Nanobody mutations against a Methanosphaera DUF4268 protein

Target, a DUF4268 domain-containing protein from Methanosphaera: MKLSNVKKSLAHLSLKINTQKKHILTQIWIKNNNELFEYLFTNKETIEEELGFELFWRNKENNKSSTIGIRRNIDSIKKDNWDEYIKWHIDMGEKFNKVFTPIIKEFENEHC

Starting nanobody: QVQLVESGGGLVQAGGSLRLSCAASGYTDGIALVGWFRQAPGKEREGVAAMLTSNGDTLYADSVKGRFTISRDKGKNTVYLQMDSLKPEDTATYYCAAIEVLRGGRLKHHWGQGTQVTVSS

Structure prediction before any mutation:
């Protein structure tokens, strides 16, 4: 799922699966842009209030990427679990898009 | 339209290996997941292995972890299931599947015709 009207080179929305730790996650992935991460981080409390839940905030300074997201534990495979994971990602992605996209667009406009 | 055609099933002795192939056509940007399900006689269809189309992340049923590997050849739109250390309980019809996200967030499943895998003791 992609963020509406945001350059993909700046940030994008992704679903990740970690089978070793048995979780799935929905995240904003930021490519090599500490300024964008810090801009979003100054809005952390507002973002989390609008979403209704806390996020992880991982700033990999001097690295190529940063991530902001939410994890959900997975226990085992059931016949409908895969649908549930995709539906969860769609729901989280819609919420993330509504909250993050305006802020990221504001950042983009300030760097023109 | 998404069309999925499986091949590579057959009869094999326990401990053996098989590689299933799924030729896909008509993929859209809405396909979020491709993978393999199986169904033994008298049992419910269950997920075996899946791959996210966006980044290649994989998910396996606990019963096949370490024995089965899902992979994808982007150049040929083909999804594979390598099955090693096969057991009689792996006997089933194996289906290639794709999950499409439609507008409004509804999910649509696309299924192949299935290929039989029989593991003899």
């Amino acid at each position: 799922m992609k963020l509406s009207n945001v350059k993909k080179s700046l940030a994008h929305l992704s679903l990740k699966i970690n089978t070793q730790k048995k979780h799935i996650l929905t995240q904003i992935w930021i490519k090599n842009n500490n300024e964008l991460f810090e801009y979003l981080f100054t809005n952390k409390e507002t973002i989390e209030e609008e979403l209704g839940f806390e996020l992880f905030w991982r700033n990999k300074e001097n690295n190529k990427s940063s991530t902001i997201g939410i994890r959900r534990n997975i226990d085992s495979i059931k016949k409908d679990n895969w649908d549930e994971y995709i539906k969860w990602h769609i729901d989280m992605g819609e919420k993330f898009n509504k909250v993050f996209t305006p802020i990221i667009k504001e950042f983009e406009n300030e760097h023109c | 339209q998404v069309q999925l055609v499986e091949s590579g099933g057959g009869l094999v002795q326990a401990g053996g290996s098989l590689r299933l192939s799924c030729a896909a056509s008509g993929y859209t940007d809405g396909i979020a997941l491709v993978g393999w399900f199986r169904q033994a006689p008298g049992k419910e269809r269950e997920g075996v292995a899946a791959m996210l189309t966006s980044n290649g992340d994989t998910l396996y049923a606990d019963s096949v972890k370490g024995r089965f590997t899902i992979s994808r050849d982007k150049g040929k739109n083909t999804v594979y299931l390598q099955m090693d250390s096969l057991k009689p309980e792996d006997t089933a019809t194996y289906y290639c599947a794709a999950i499409e996200v439609l507008r409004g967030g509804r999910l649509k499943h696309h299924w192949g015709q299935g290929t039989q895998v029989t593991v003899s003791s």

The site combined a helical stretch of the target, including W82, I86, H89 and I90, with a strand carrying L15, K16 and I17. At the start, the nanobody's CDR1 and CDR3 lay against the helix, while CDR2 met the strand and reached across to target W82. Residues are numbered sequentially along each chain, with no antibody scheme. All structures and binding outcomes here were computed, and none was checked by experiment.

The first variant combined A32Y and A50I and was predicted to bind better than the starting nanobody. A32 had touched only target I86, whereas the tyrosine also reached H89 and I90 and hydrogen-bonded to H89. I50 rested on target W82, as the alanine had. The larger side chains probably filled spare room, though neither was tested alone. Both were carried forward.

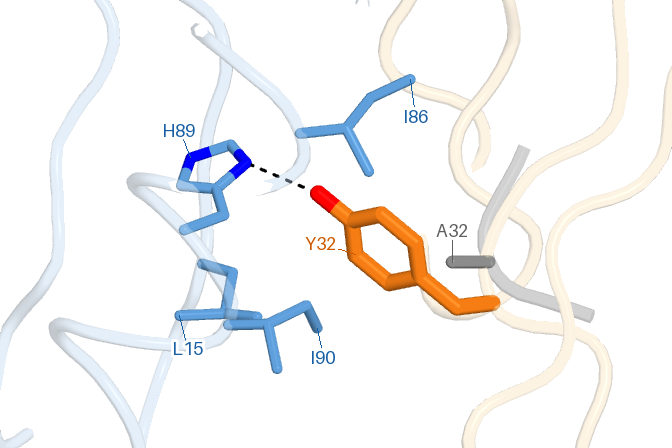
A32Y beside target L15, I86, H89 and I90, with the old side chain in gray, the new one in orange and the target residues in blue. Dashes in these pictures mark polar contacts in a single prediction; the description keeps to bonds found in a majority of the models.

I50W was computed to be unfavorable relative to the best design so far. The isoleucine had sat against target W82, and with tryptophan the model could not place the nanobody reliably. A space that accepted alanine and isoleucine may have been too small for an indole ring.

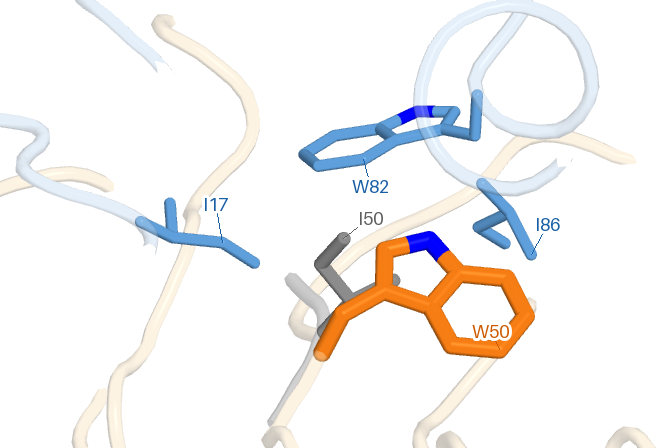
I50W with target I17, W82 and I86.

Y32Q made binding less likely, by the model, and no dependable pose emerged. Glutamine can form hydrogen bonds, but it lacks the broad ring that had lain against target I86, H89 and I90. This suggested that the tyrosine's shape mattered along with its hydroxyl.

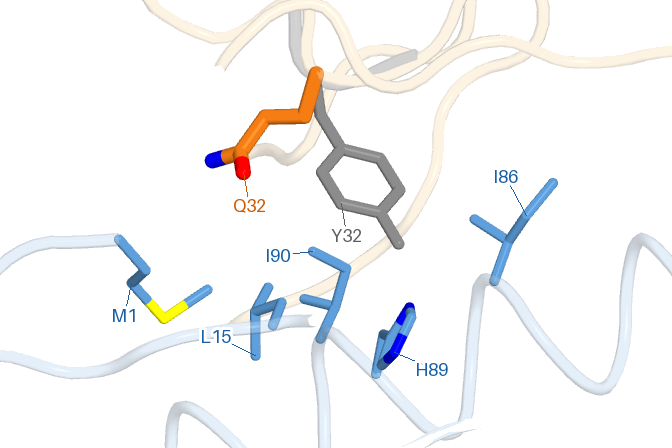
Y32Q laid onto the earlier design's pose, with target M1, L15, I86, H89 and I90.

N55F, in CDR2, was predicted to bind worse. The asparagine had hydrogen-bonded to the backbone of target L15, which a phenylalanine side chain cannot do. Losing that bond was a possible cause, but the pose was too uncertain to tell.

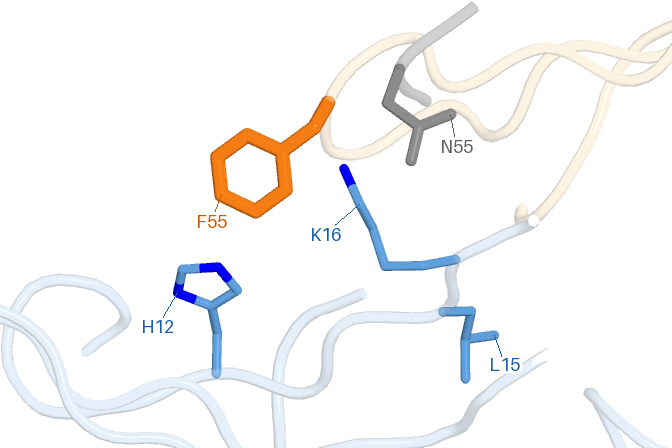
N55F with target H12, L15 and K16.

D57I and L59V together were computed to be strongly unfavorable, leaving the binding mode unresolved. D57 had formed a salt bridge with target K16 and a hydrogen bond to the backbone of I17, while L59 had nestled among target I17, I74 and W82. The pair removed a charge and shortened a hydrophobic side chain, and either could have contributed.

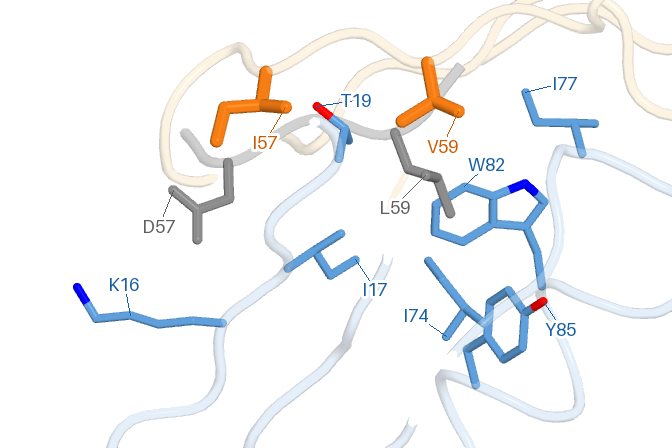
D57I and L59V with target residues including K16, I17, I74 and W82.

L107R, in CDR3, was predicted to bind far better and joined the best design so far. The leucine had touched target I86, while the arginine lay along K87 and I90, and binder V101 gained contact with target M1. Arginine's long aliphatic stem may have suited this surface. However, it also put a positive charge near target K87, so the contacts did not fully explain so large a gain.

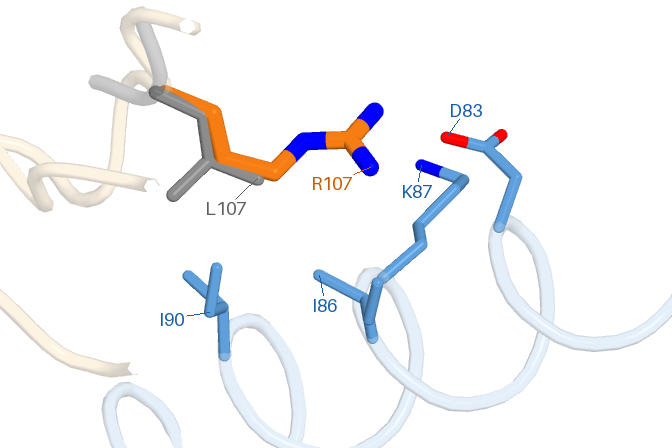
L107R with target D83, I86, K87 and I90.

The variant with L33M and L52V was much less likely to bind, by the model. M33 still met target I86, but V52 touched only target I17, where the leucine had also covered K16. Binder V101 lost target M1 as well. The leucines may have fitted more closely than these similar residues, though their effects could not be separated.

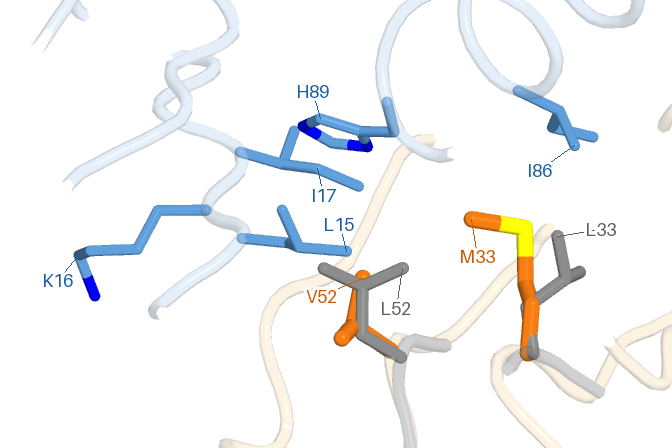
L33M and L52V with target L15, K16, I17, I86 and H89.

I99Y, in CDR3, was computed to be unfavorable. The tyrosine kept the isoleucine's contact with target I86 and added I90, but the salt bridge from binder D57 to target K16 disappeared. Extra bulk against the helix may have disturbed the fit along the strand.

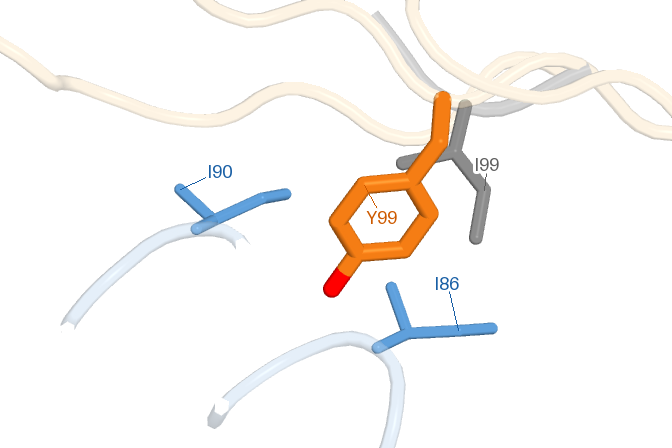
I99Y with target I86 and I90.

N55Y was predicted to bind worse. It exchanged the hydrogen bond to the target's L15 backbone for one to H12, and its ring lay over S14 and K16. Binder S54 gained a hydrogen bond to the backbone of target M1, but binder Y32 and R107 lost contact with target I90 and K87, respectively. The new contacts apparently did not make up for those lost.

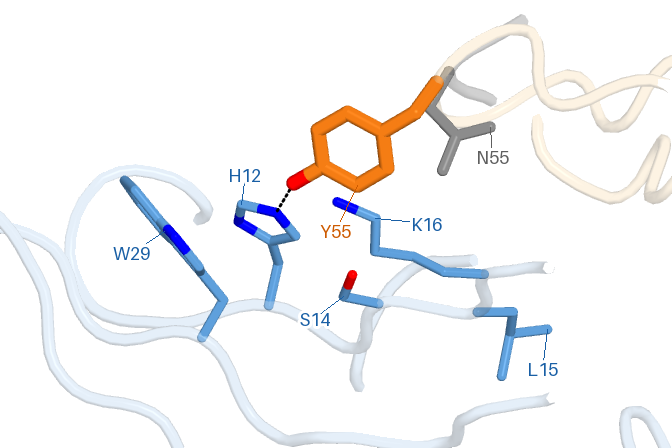
N55Y with target H12, S14, L15, K16 and W29.

Pairing L59V with V101M lowered the modelled likelihood of binding. V59 kept target I17 and W82 and added T19, and M101 touched target M1 and I90 just as the valine had. The cost may have arisen elsewhere, since binder Y32 lost target I90 and binder D57 lost its salt bridge to target K16.

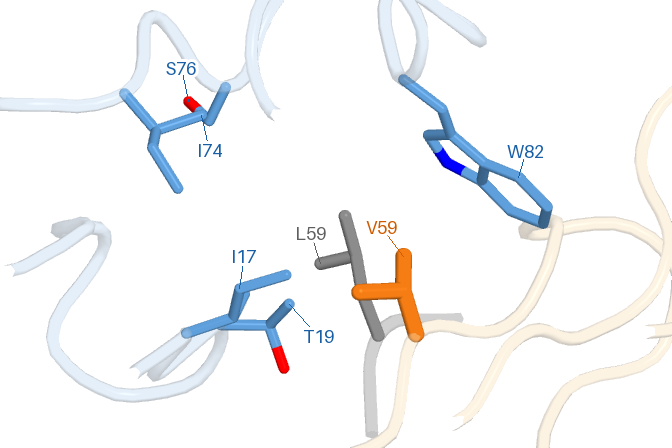
L59V with target I17, T19, I74, S76 and W82.

L33T, in CDR1, was predicted to bind far worse, and the model settled on no trustworthy pose. The leucine had leaned on target I86. Threonine is shorter and more polar, so it probably covered that hydrophobic side chain poorly.

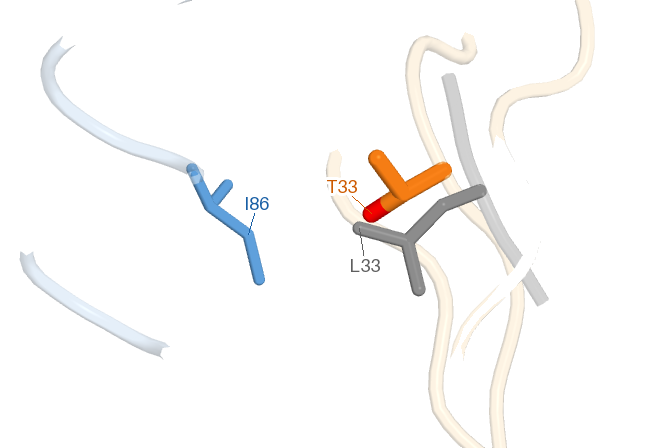
L33T with target I86.

Y32R with L52F was computed to be highly unfavorable and gave no reliable complex. Y32 had contacted target L15, I86, H89 and I90, and L52 had lain on target K16 and I17. A charge in a largely nonpolar patch and a rigid ring against the strand were both plausible causes.

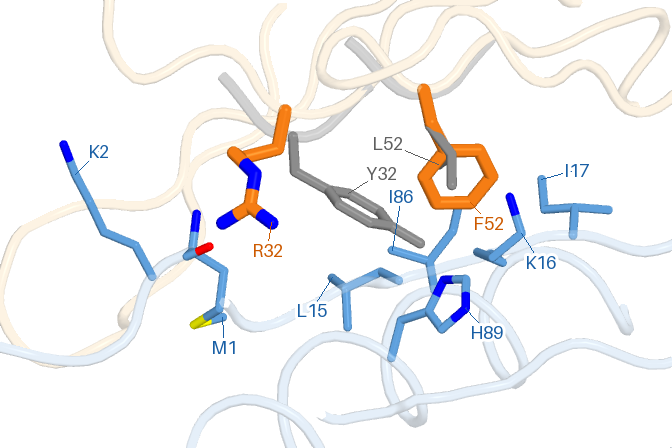
Y32R and L52F laid onto the earlier design's pose, with target residues including L15, K16, I17, I86 and H89.

S54I, in CDR2, made binding much less likely, by the model. The serine had only grazed target L15, and the isoleucine made similarly faint contact with M1 and L15. These contacts did not account for the size of the drop.

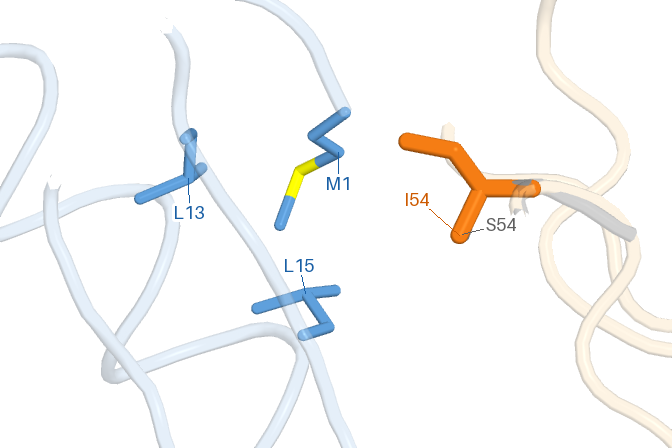
S54I with target M1, L13 and L15.

The variant combining D29E, N55Y, V101F and G105S was predicted to bind better, and all four mutations were kept. In a shifted pose, F101 retained the valine's contacts with target M1 and I90 and extended to L15, I86 and H89, spanning strand and helix. E29 formed a salt bridge with target K8, where the shorter aspartate had had no steady partner. S105 replaced a glycine that had only brushed the target, hydrogen-bonding to target D91 and, through its backbone, to E94. Y55 lay on target S14 and K16 and gave up the bond to the L15 backbone.

Elsewhere, the backbone of binder G104 bonded to target E94, while binder D57 lost its salt bridge and binder I99 drew away from target I86. No single mutation could be credited, and N55Y alone had been computed to be unfavorable.

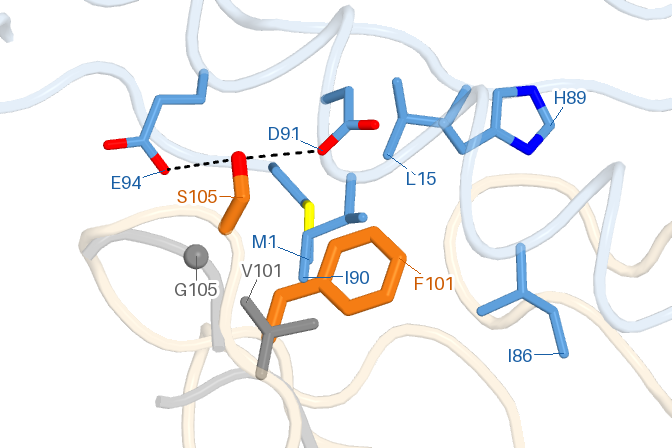
V101F and G105S with target M1, L15, I86, H89, I90, D91 and E94.

F101L was predicted to bind far worse than this new best design so far. The leucine reached only target M1 and I90, giving up L15, I86 and H89. The pose moved, breaking the bond from binder G104 to target E94 and a salt bridge from binder framework residue E46 to target K79. Valine and methionine had shown the same limited reach earlier, which suggested that spanning this patch took an aromatic ring.

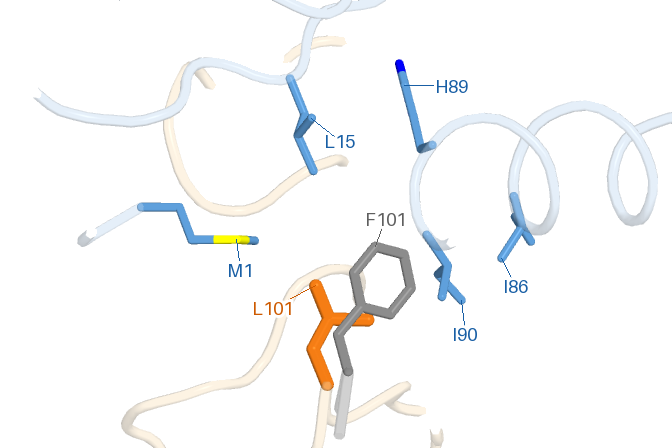
F101L with target M1, L15, I86, H89 and I90.

Y55E, I99F, G104K and S105Y, made together, were computed to be unfavorable. As the pose shifted, E55 traded the tyrosine's packing for a salt bridge with target K16, and F99 made firmer contact with target I86. However, K104 and Y105 found no stable partners, so the hydrogen bonds from these positions to target D91 and E94 were gone. That loss may have outweighed the gains.

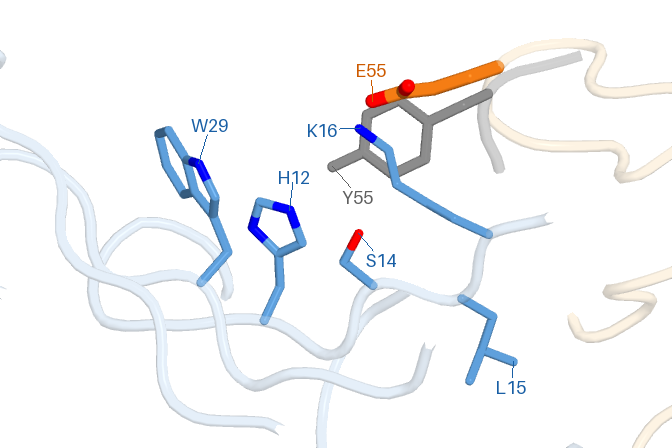
Y55E with target H12, S14, L15, K16 and W29.

With R107F, the nanobody was far less likely to bind, by the model. In the best design so far, the arginine formed a salt bridge with target D83 and rested on I86. Phenylalanine touched target I90 instead, and binder F101 lost target I86 and H89. Since arginine had also outperformed leucine, the position seemed to favor a long, charged side chain over a purely hydrophobic one.

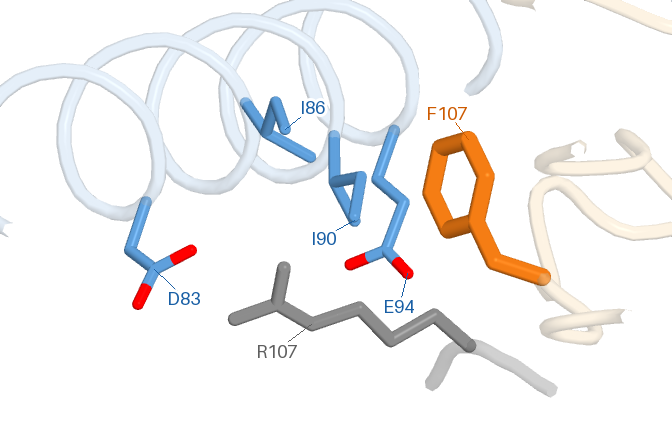
R107F with target D83, I86, I90 and E94.

The combination of I31P, D57R, L59Q and S105A was predicted to bind far worse and could not be placed with confidence. I31 had only skimmed target M1, but proline may have constrained CDR1. D57R put a positive charge beside target K16, L59Q brought a polar group to target I17, I77, W82 and Y85, and S105A removed the hydroxyl available to target D91. Any of these could have contributed.

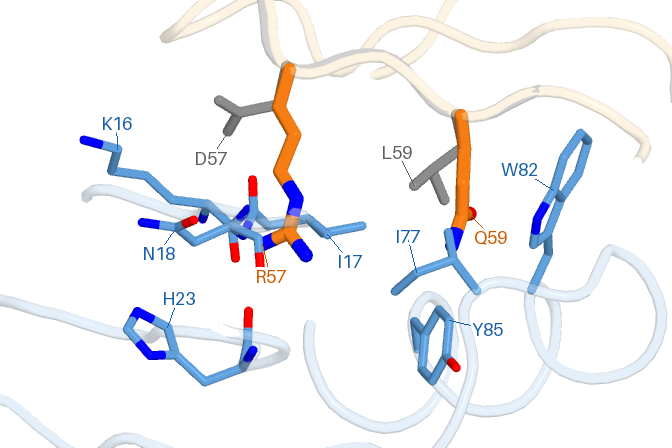
D57R and L59Q laid onto the earlier design's pose, with target residues including K16, I17, I77, W82 and Y85.

The best design overall carried D29E, A32Y, A50I, N55Y, V101F, G105S and L107R. It was predicted to bind far better than the starting nanobody, and its interface was modelled with confidence.

Final nanobody: QVQLVESGGGLVQAGGSLRLSCAASGYTEGIYLVGWFRQAPGKEREGVAIMLTSYGDTLYADSVKGRFTISRDKGKNTVYLQMDSLKPEDTATYYCAAIEFLRGSRRKHHWGQGTQVTVSS

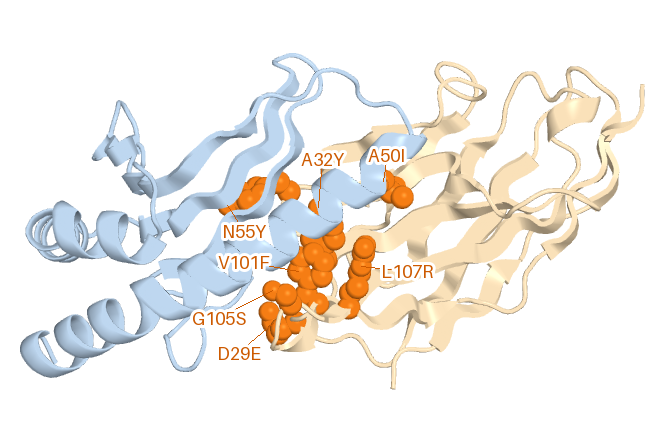
The final complex, with the target in pale blue, the nanobody in pale orange and the side chains that differ from the start as orange spheres.

The predictions favored a binder that covered the hydrophobic surface between the target's helix and strand. Aromatic residues at binder positions 32 and 101 met target L15, I86 and H89, with Y32 also hydrogen-bonding to H89. Around them, the preferred side chains were aliphatic and of medium size: L33 on target I86, I50 on target W82, L52 on target K16 and I17, and L59 among target I17, I77, W82 and Y85.

Among polar residues, binder R107 had the clearest support and ended up paired with target D83. The favored design also kept D57 against the backbone of target I17, placed the small G104 and S105 by target D91 and E94, and paired E29 and E46 with target K8 and K79, respectively, although none of these was tested alone.

The predictions argued against tryptophan at binder position 50, threonine at 33, isoleucine at 54, tyrosine at 99, a purely hydrophobic residue at 107, and removing the ring at 32 or 101. Every combination that replaced L52, D57 or L59 was also computed to be unfavorable, and an aromatic residue at 55 was favored only as part of a larger change that shifted the pose.